# Editing a minibinder against a HEAT repeat protein

The target, a HEAT repeat-containing protein from Microseira wollei: MGKIGDASAVESLLSSLKDENTDVRRNATYALGKIGNTAAAEALLYALNDPNYNIRITVVAALGEIGNTAAVQALFYALRDESIEVRKSVAYALGKIDNAAAVEVLS

The starting binder, 76 residues long: SAKERIEEIMEEFIEEFKKLKTPEERLELLRKTARELLKIELAEFDEEGKEAGDPQIKAVKKLVKEAAEADARRAQ

A model of the two together, with the target as the first chain:
Amino acid sequence: MGKIGDASAVESLLSSLKDENTDVRRNATYALGKIGNTAAAEALLYALNDPNYNIRITVVAALGEIGNTAAVQALFYALRDESIEVRKSVAYALGKIDNAAAVEVLS
Amino acid sequence: SAKERIEEIMEEFIEEFKKLKTPEERLELLRKTARELLKIELAEFDEEGKEAGDPQIKAVKKLVKEAAEADARRAQ
């Protein structure tokens, strides 16, 4: 998925995560989720500080799709989110990652 | 408090994760840590007395239960 997963794409999407328009930030989040590498997960960790909790939920969903070590560490950070809605989304993402690992080999 | 327990678990995770070298050990620690943290969060959700009907909380509990059952089958 998303053949363009290199550092240049992630760097551009990092800029989009700072856009004043929420739709731009949401679309950047989706794109980073599709890239799915460690750099994308690290960029999404920055976006967990977004002031809009709906964006933070979108970020959590993207991290859940990535599901690698960096994404899980970012999700641990998000368990401390002030919004109960974000924390519920984090619990779901972690549960999905745990379930996938239990059913399949992730190593 | 729940926040304090989460912070303690996270500090322990960070220290233990640094010591691990294989992806298998790291994955196991991540899953163990996730379940410890989820236990705390699910208890907080349950304490508020509204989670029995919340579909997202129900989904989390089901996912964790299925993962544990799959682990048990694999270990046999």

The site was mostly helical. Target Phe76, Leu79, Ala91, Tyr92 and Leu94 offered a hydrophobic surface, accompanied by the charged Arg80, Arg87, Lys88 and Asp98. The binder's first two helices met around target Phe76, while its third lay along target Tyr92.

All structures were computed, and all outcomes came from scoring the predicted interface rather than from measurement.

## The first two helices and the binder's tail

Round 1 put tryptophan in place of Phe17 and asparagine in place of Ala75, and scored far below the starting design. Binder Phe17, in helix 1, had rested on target Thr69, while Ala75, in helix 3, had no lasting contact. The variant could not be placed reliably on the target, and neither edit could be singled out.

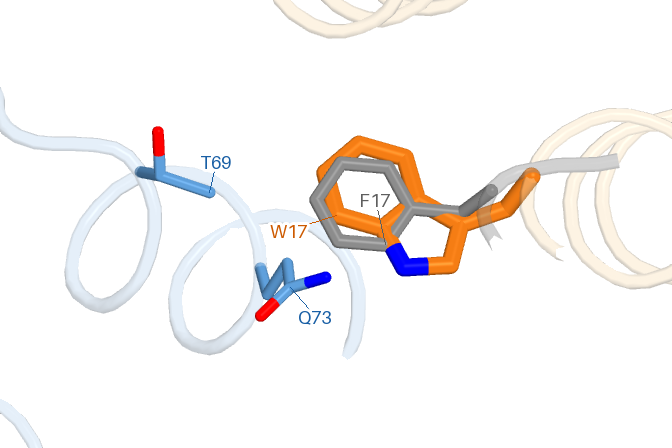
Tryptophan in place of Phe17 near target Thr69 and Gln73, with the old side chain gray, the new one orange and target residues blue. These views use one predicted model apiece and draw its polar contacts as dashes; the text follows the consensus of the predictions, so the two can differ.

Round 2 placed arginine in place of Ala34, in helix 2, and was strongly disfavored by the calculation. The alanine had sat against target Phe76. No dependable binding arrangement emerged, suggesting that this version of the binder did not accommodate the long, charged side chain.

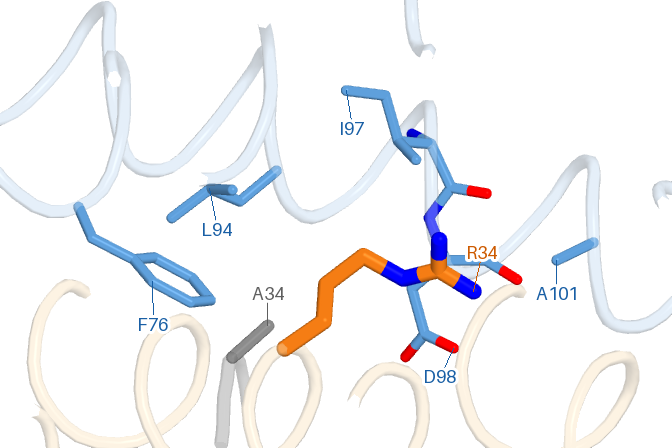
Arginine in place of Ala34, overlaid on the earlier pose near target Phe76, Leu94 and Asp98.

## Helix 3 along target Lys88 to Ala102

Round 3 introduced lysine in place of Glu66 and glutamate in place of Arg74, giving a much poorer predicted binder. Binder Glu66 had hydrogen-bonded to target Asn99, and binder Arg74 to the backbone of target Ala102. The charge reversals may have disrupted these bonds, but the modelled complex was too uncertain to tell.

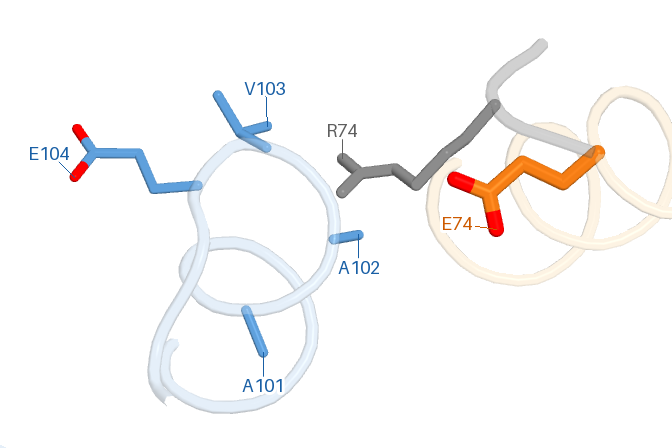
Glutamate in place of Arg74, overlaid on the earlier pose near target Ala102 and Glu104.

Round 4, with alanine in place of Glu11 and glutamate in place of Gln56, scored below the running best. Binder position 11 had no steady contact either way. Gln56 had leaned on target Lys88 and Tyr92; the glutamate kept only the lysine contact and lay near target Glu85, so repulsion between like charges probably contributed.

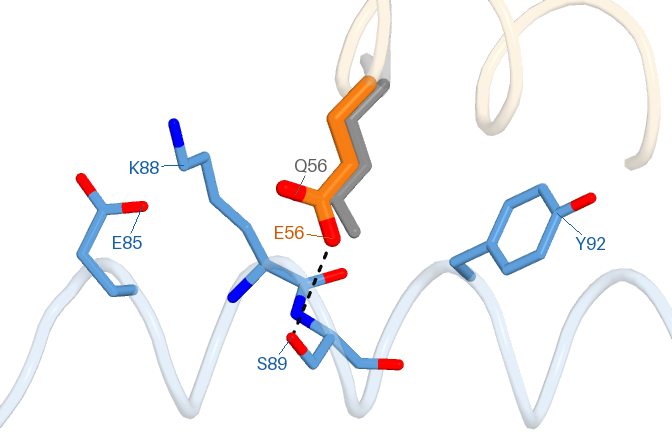
Glutamate in place of Gln56, with target Glu85, Lys88 and Tyr92.

Round 5 tried valine in place of Leu63, which the calculation strongly disfavored. The leucine had touched target Tyr92, Gly95, Lys96 and Asn99, with a backbone hydrogen bond to the last. With valine the binder's placement became uncertain, perhaps because the starting design depended on leucine's longer reach.

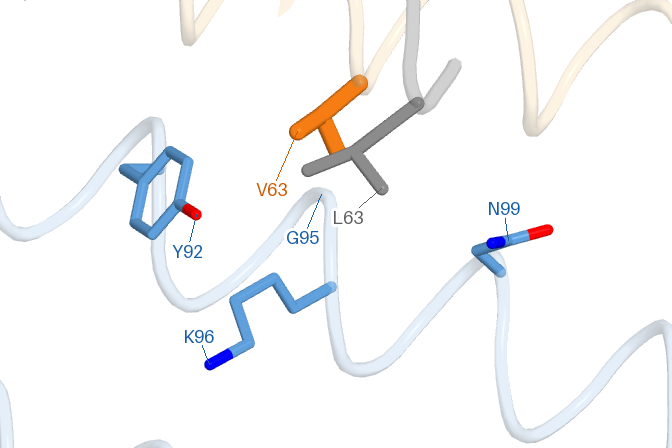
Valine in place of Leu63, with target Tyr92, Gly95, Lys96 and Asn99.

Round 6 combined glutamine in place of Met10 with phenylalanine in place of Gln56, and scored far below the running best. Binder Met10 had covered target Phe76, and Gln56 had met target Lys88 and Tyr92. A polar amide may suit the aromatic patch less well, but without a reliable complex neither edit could be blamed.

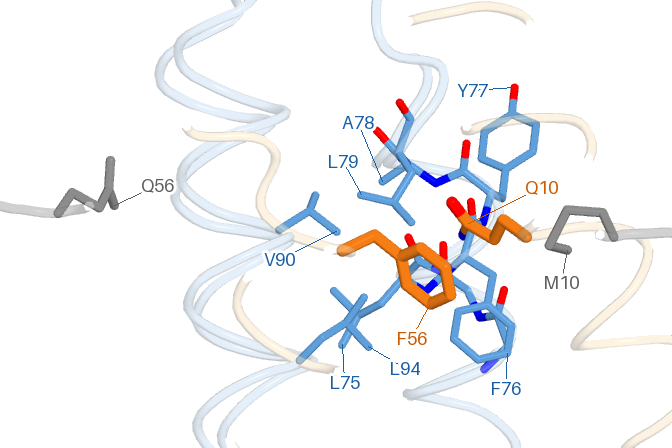
Glutamine in place of Met10 and phenylalanine in place of Gln56, overlaid on the earlier pose with target Phe76, Tyr77 and Leu79.

Round 7 put proline in place of Asp71 and produced a much poorer predicted binder. The aspartate had only grazed target Ala102, yet the variant found no convincing position. Proline lacks a backbone amide hydrogen and plausibly disturbed helix 3. The starting design remained the running best.

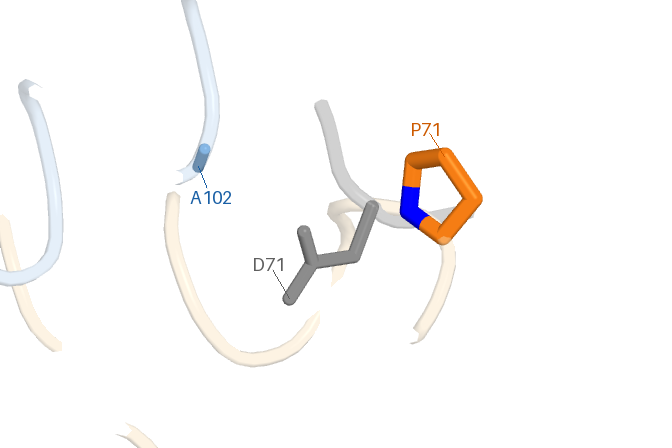
Proline in place of Asp71, overlaid on the earlier pose beside target Ala102.

## Around target Thr69, Phe76 and Arg87

Round 8 paired tryptophan in place of Phe17 with threonine in place of Glu41. The calculation favored it, and both edits were carried forward. The tryptophan kept the contact with target Thr69. Binder Glu41 had touched target Leu79 and formed a salt bridge with target Arg87, whereas threonine merely brushed target Leu79 and Ala91. Removing a charge beside hydrophobic residues may have helped. Comparison with round 1 showed that the edit accompanying tryptophan mattered.

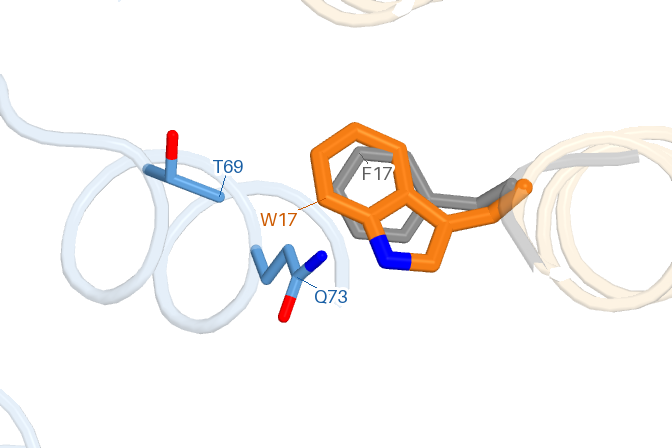
Tryptophan in place of Phe17, with target Thr69 and Gln73.

Round 9 brought isoleucine in place of Glu44 and asparagine in place of Gln56, and scored far below the running best. Binder Glu44 had by then taken up the salt bridge to target Arg87, which isoleucine cannot form. Asparagine also had less reach toward target Lys88 and Tyr92. Either might explain why no trustworthy complex emerged.

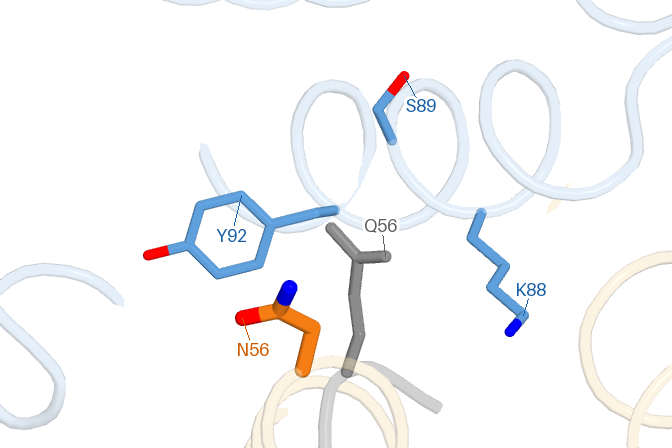
Asparagine in place of Gln56, with target Lys88, Ser89 and Tyr92.

Round 10 repeated arginine in place of Ala34. It scored above the running best and was kept. Like the alanine, the arginine touched target Phe76, but it also reached target Leu94 and hydrogen-bonded to the backbones of Leu94 and Ile97. The binder shifted, bringing its Ile6 and Glu7 against target Arg80, while its Arg31 lost a salt bridge to target Asp98. Since the same edit had been strongly disfavored in round 2, the round 8 edits apparently made this arrangement accessible.

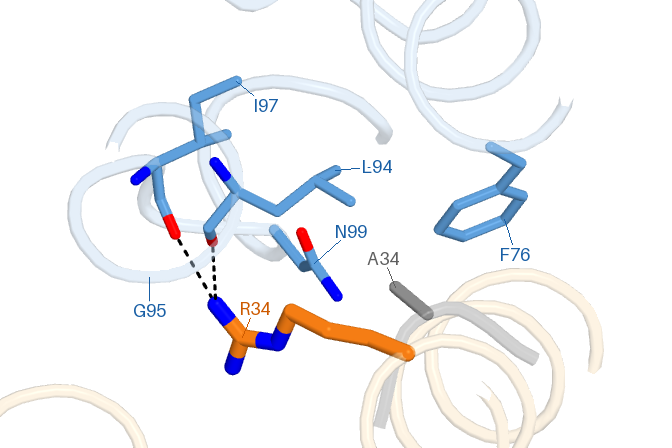
Arginine in place of Ala34, with target Phe76, Leu94 and Ile97.

Round 11 used alanine in place of Leu27 and isoleucine in place of Leu37, yielding a poorer predicted binder. Within helix 2, position 27 let go of target Asn99, Ala100 and Val103, and position 37 kept target Phe76 but lost Leu79. The binder moved, its Arg34 gaining a salt bridge to target Asp98 but losing the hydrogen bond to target Leu94. Reduced packing at either position could have been responsible.

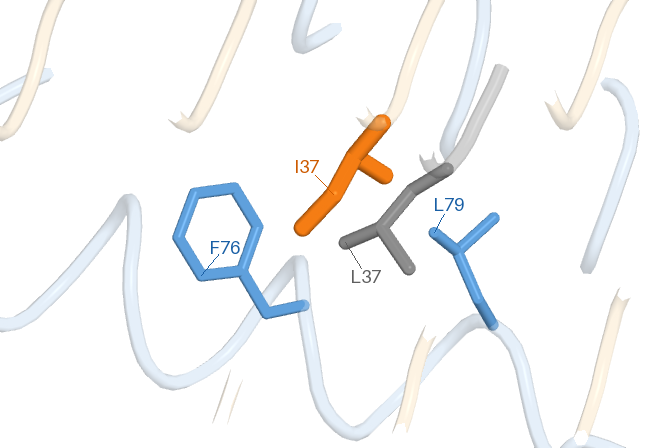
Isoleucine in place of Leu37, with target Phe76 and Leu79.

## Target Tyr77, Tyr92 and the interface rim

Round 12 set leucine in place of Met10 and valine in place of Leu63. This was a better predicted binder and became the running best. Binder Leu10 retained methionine's contacts with target Phe76 and Tyr77 and added Arg80, while binder Ile14 gained target Tyr77. Valine preserved the contacts with target Tyr92, Gly95 and Lys96; unlike in round 5, the leucine it replaced no longer reached target Asn99. Closer helix 1 packing was a plausible cause, though the edits were not separated.

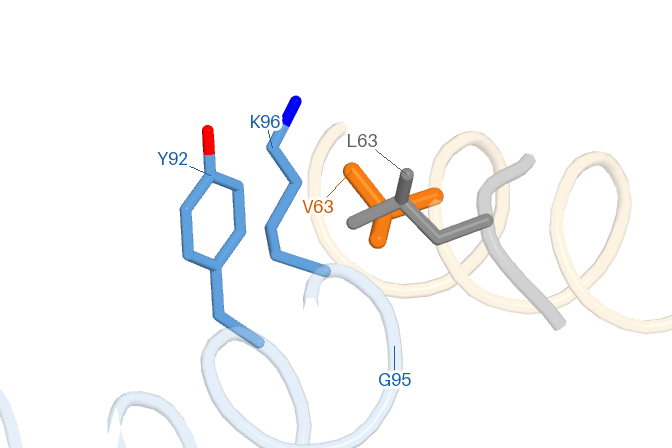
Valine in place of Leu63, with target Tyr92, Gly95 and Lys96.

Round 13, with leucine in place of Thr41 and phenylalanine in place of Gln56, was strongly disfavored. Binder position 41 still touched target Leu79, and phenylalanine added target Ser89 and Tyr92 to the existing Lys88 contact. However, binder Glu48 lost its salt bridge to target Arg87, and binder Leu38 left target Leu94. The bulkier side chains may have unsettled their neighbors.

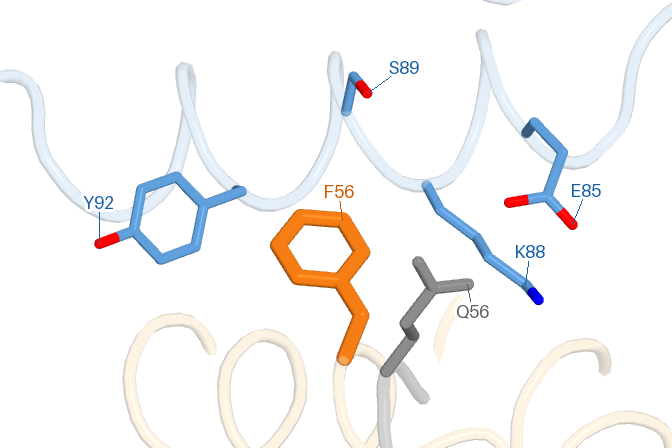
Phenylalanine in place of Gln56, with target Lys88, Ser89 and Tyr92.

Round 14 put serine in place of Asp71 and scored below the running best. Neither residue steadily touched the target, so local contacts offered no explanation. Farther away, binder Leu27 lost target Ala100 and binder Leu30 lost target Asn99.

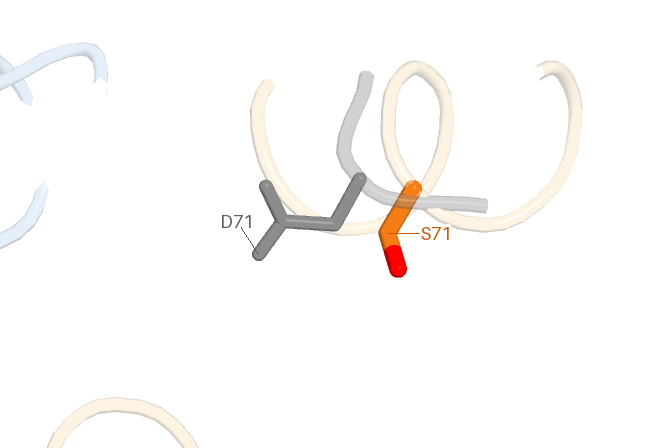
Serine in place of Asp71, with no target residue near enough to draw.

## Helix 2 along target Leu94 to Val103

Round 15 introduced methionine in place of Ile6 and glutamate in place of Leu27, making a much poorer predicted binder. Methionine settled on target Leu79, which isoleucine had only skimmed. Glutamate gave up leucine's contacts with target Asn99, Ala100 and Val103, and binder Leu10 and Ile14 left target Tyr77. Together with round 11, this suggested that position 27 needed hydrophobic bulk.

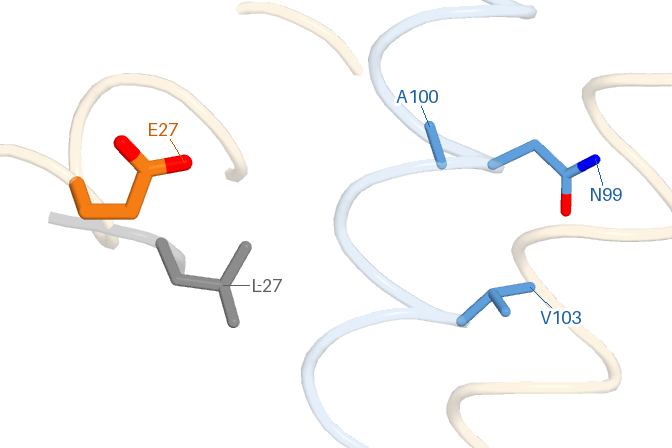
Glutamate in place of Leu27, with target Asn99, Ala100 and Val103.

Round 16 put valine in place of both Leu30 and Arg34, and scored far below the running best. Binder position 30 lost target Phe76 and Asn99. Position 34 still touched target Phe76 and Leu94, but valine could not supply arginine's hydrogen bonds to the target backbone. Either loss could have driven the result.

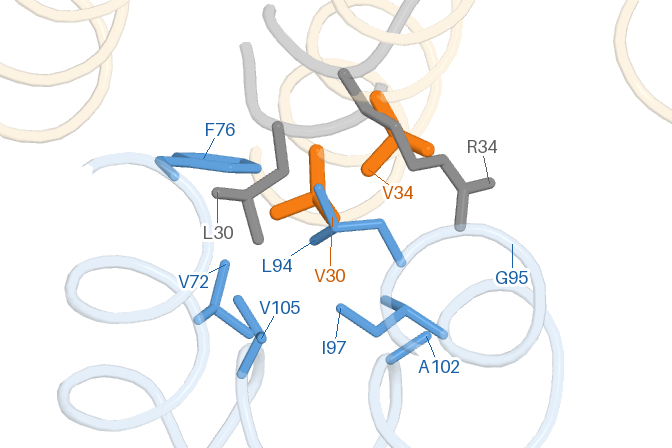
Valine in place of Leu30 and Arg34, with target Phe76, Leu94 and Ile97.

## The whole interface

The overall best was the round 12 design, which scored far above the start and had a confidently predicted interface. It carried Leu10, Trp17, Arg34, Thr41 and Val63.

Its sequence: SAKERIEEILEEFIEEWKKLKTPEERLELLRKTRRELLKITLAEFDEEGKEAGDPQIKAVKKVVKEAAEADARRAQ

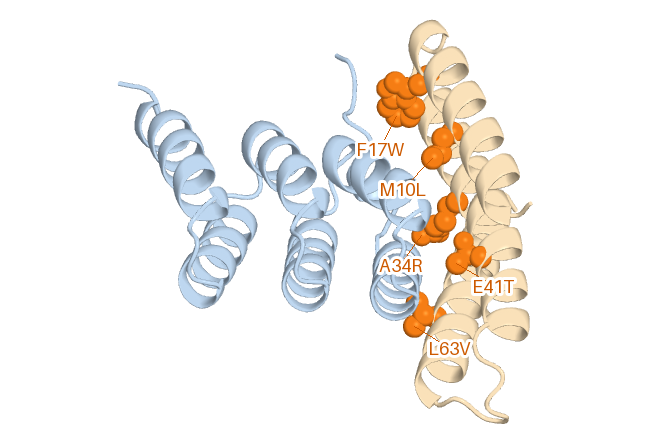
The final complex, with the target pale blue, the binder pale orange and side chains that differ from the start as orange spheres.

The predictions favored hydrophobic cover for target Phe76, Tyr77 and Leu79, supplied by binder Leu10, Phe13, Ile14, Leu30 and Leu37. Binder Leu38, Phe45, Val60 and Val63 extended that cover across target Ala91, Tyr92 and Leu94. An aromatic residue at binder position 17 met target Thr69, leucine at 27 reached target Val103, and a small, neutral threonine at 41 sat beside target Leu79.

The favored polar contacts were binder Arg34 with the backbone of target Leu94 and Ile97, binder acids at 7, 44, 48 and 54 with target Arg80, Arg87 and Lys88, and binder Arg74 with target Asp98.

The calculation disfavored proline or serine at binder position 71. It also disfavored designs that replaced Gln56, shortened Leu27 or Leu30, or put an acid at 27, although each of those carried a second edit. Arginine at 34 and valine at 63 appeared in favored designs only after other edits, so the predicted preference at one position depended on the rest of the binder.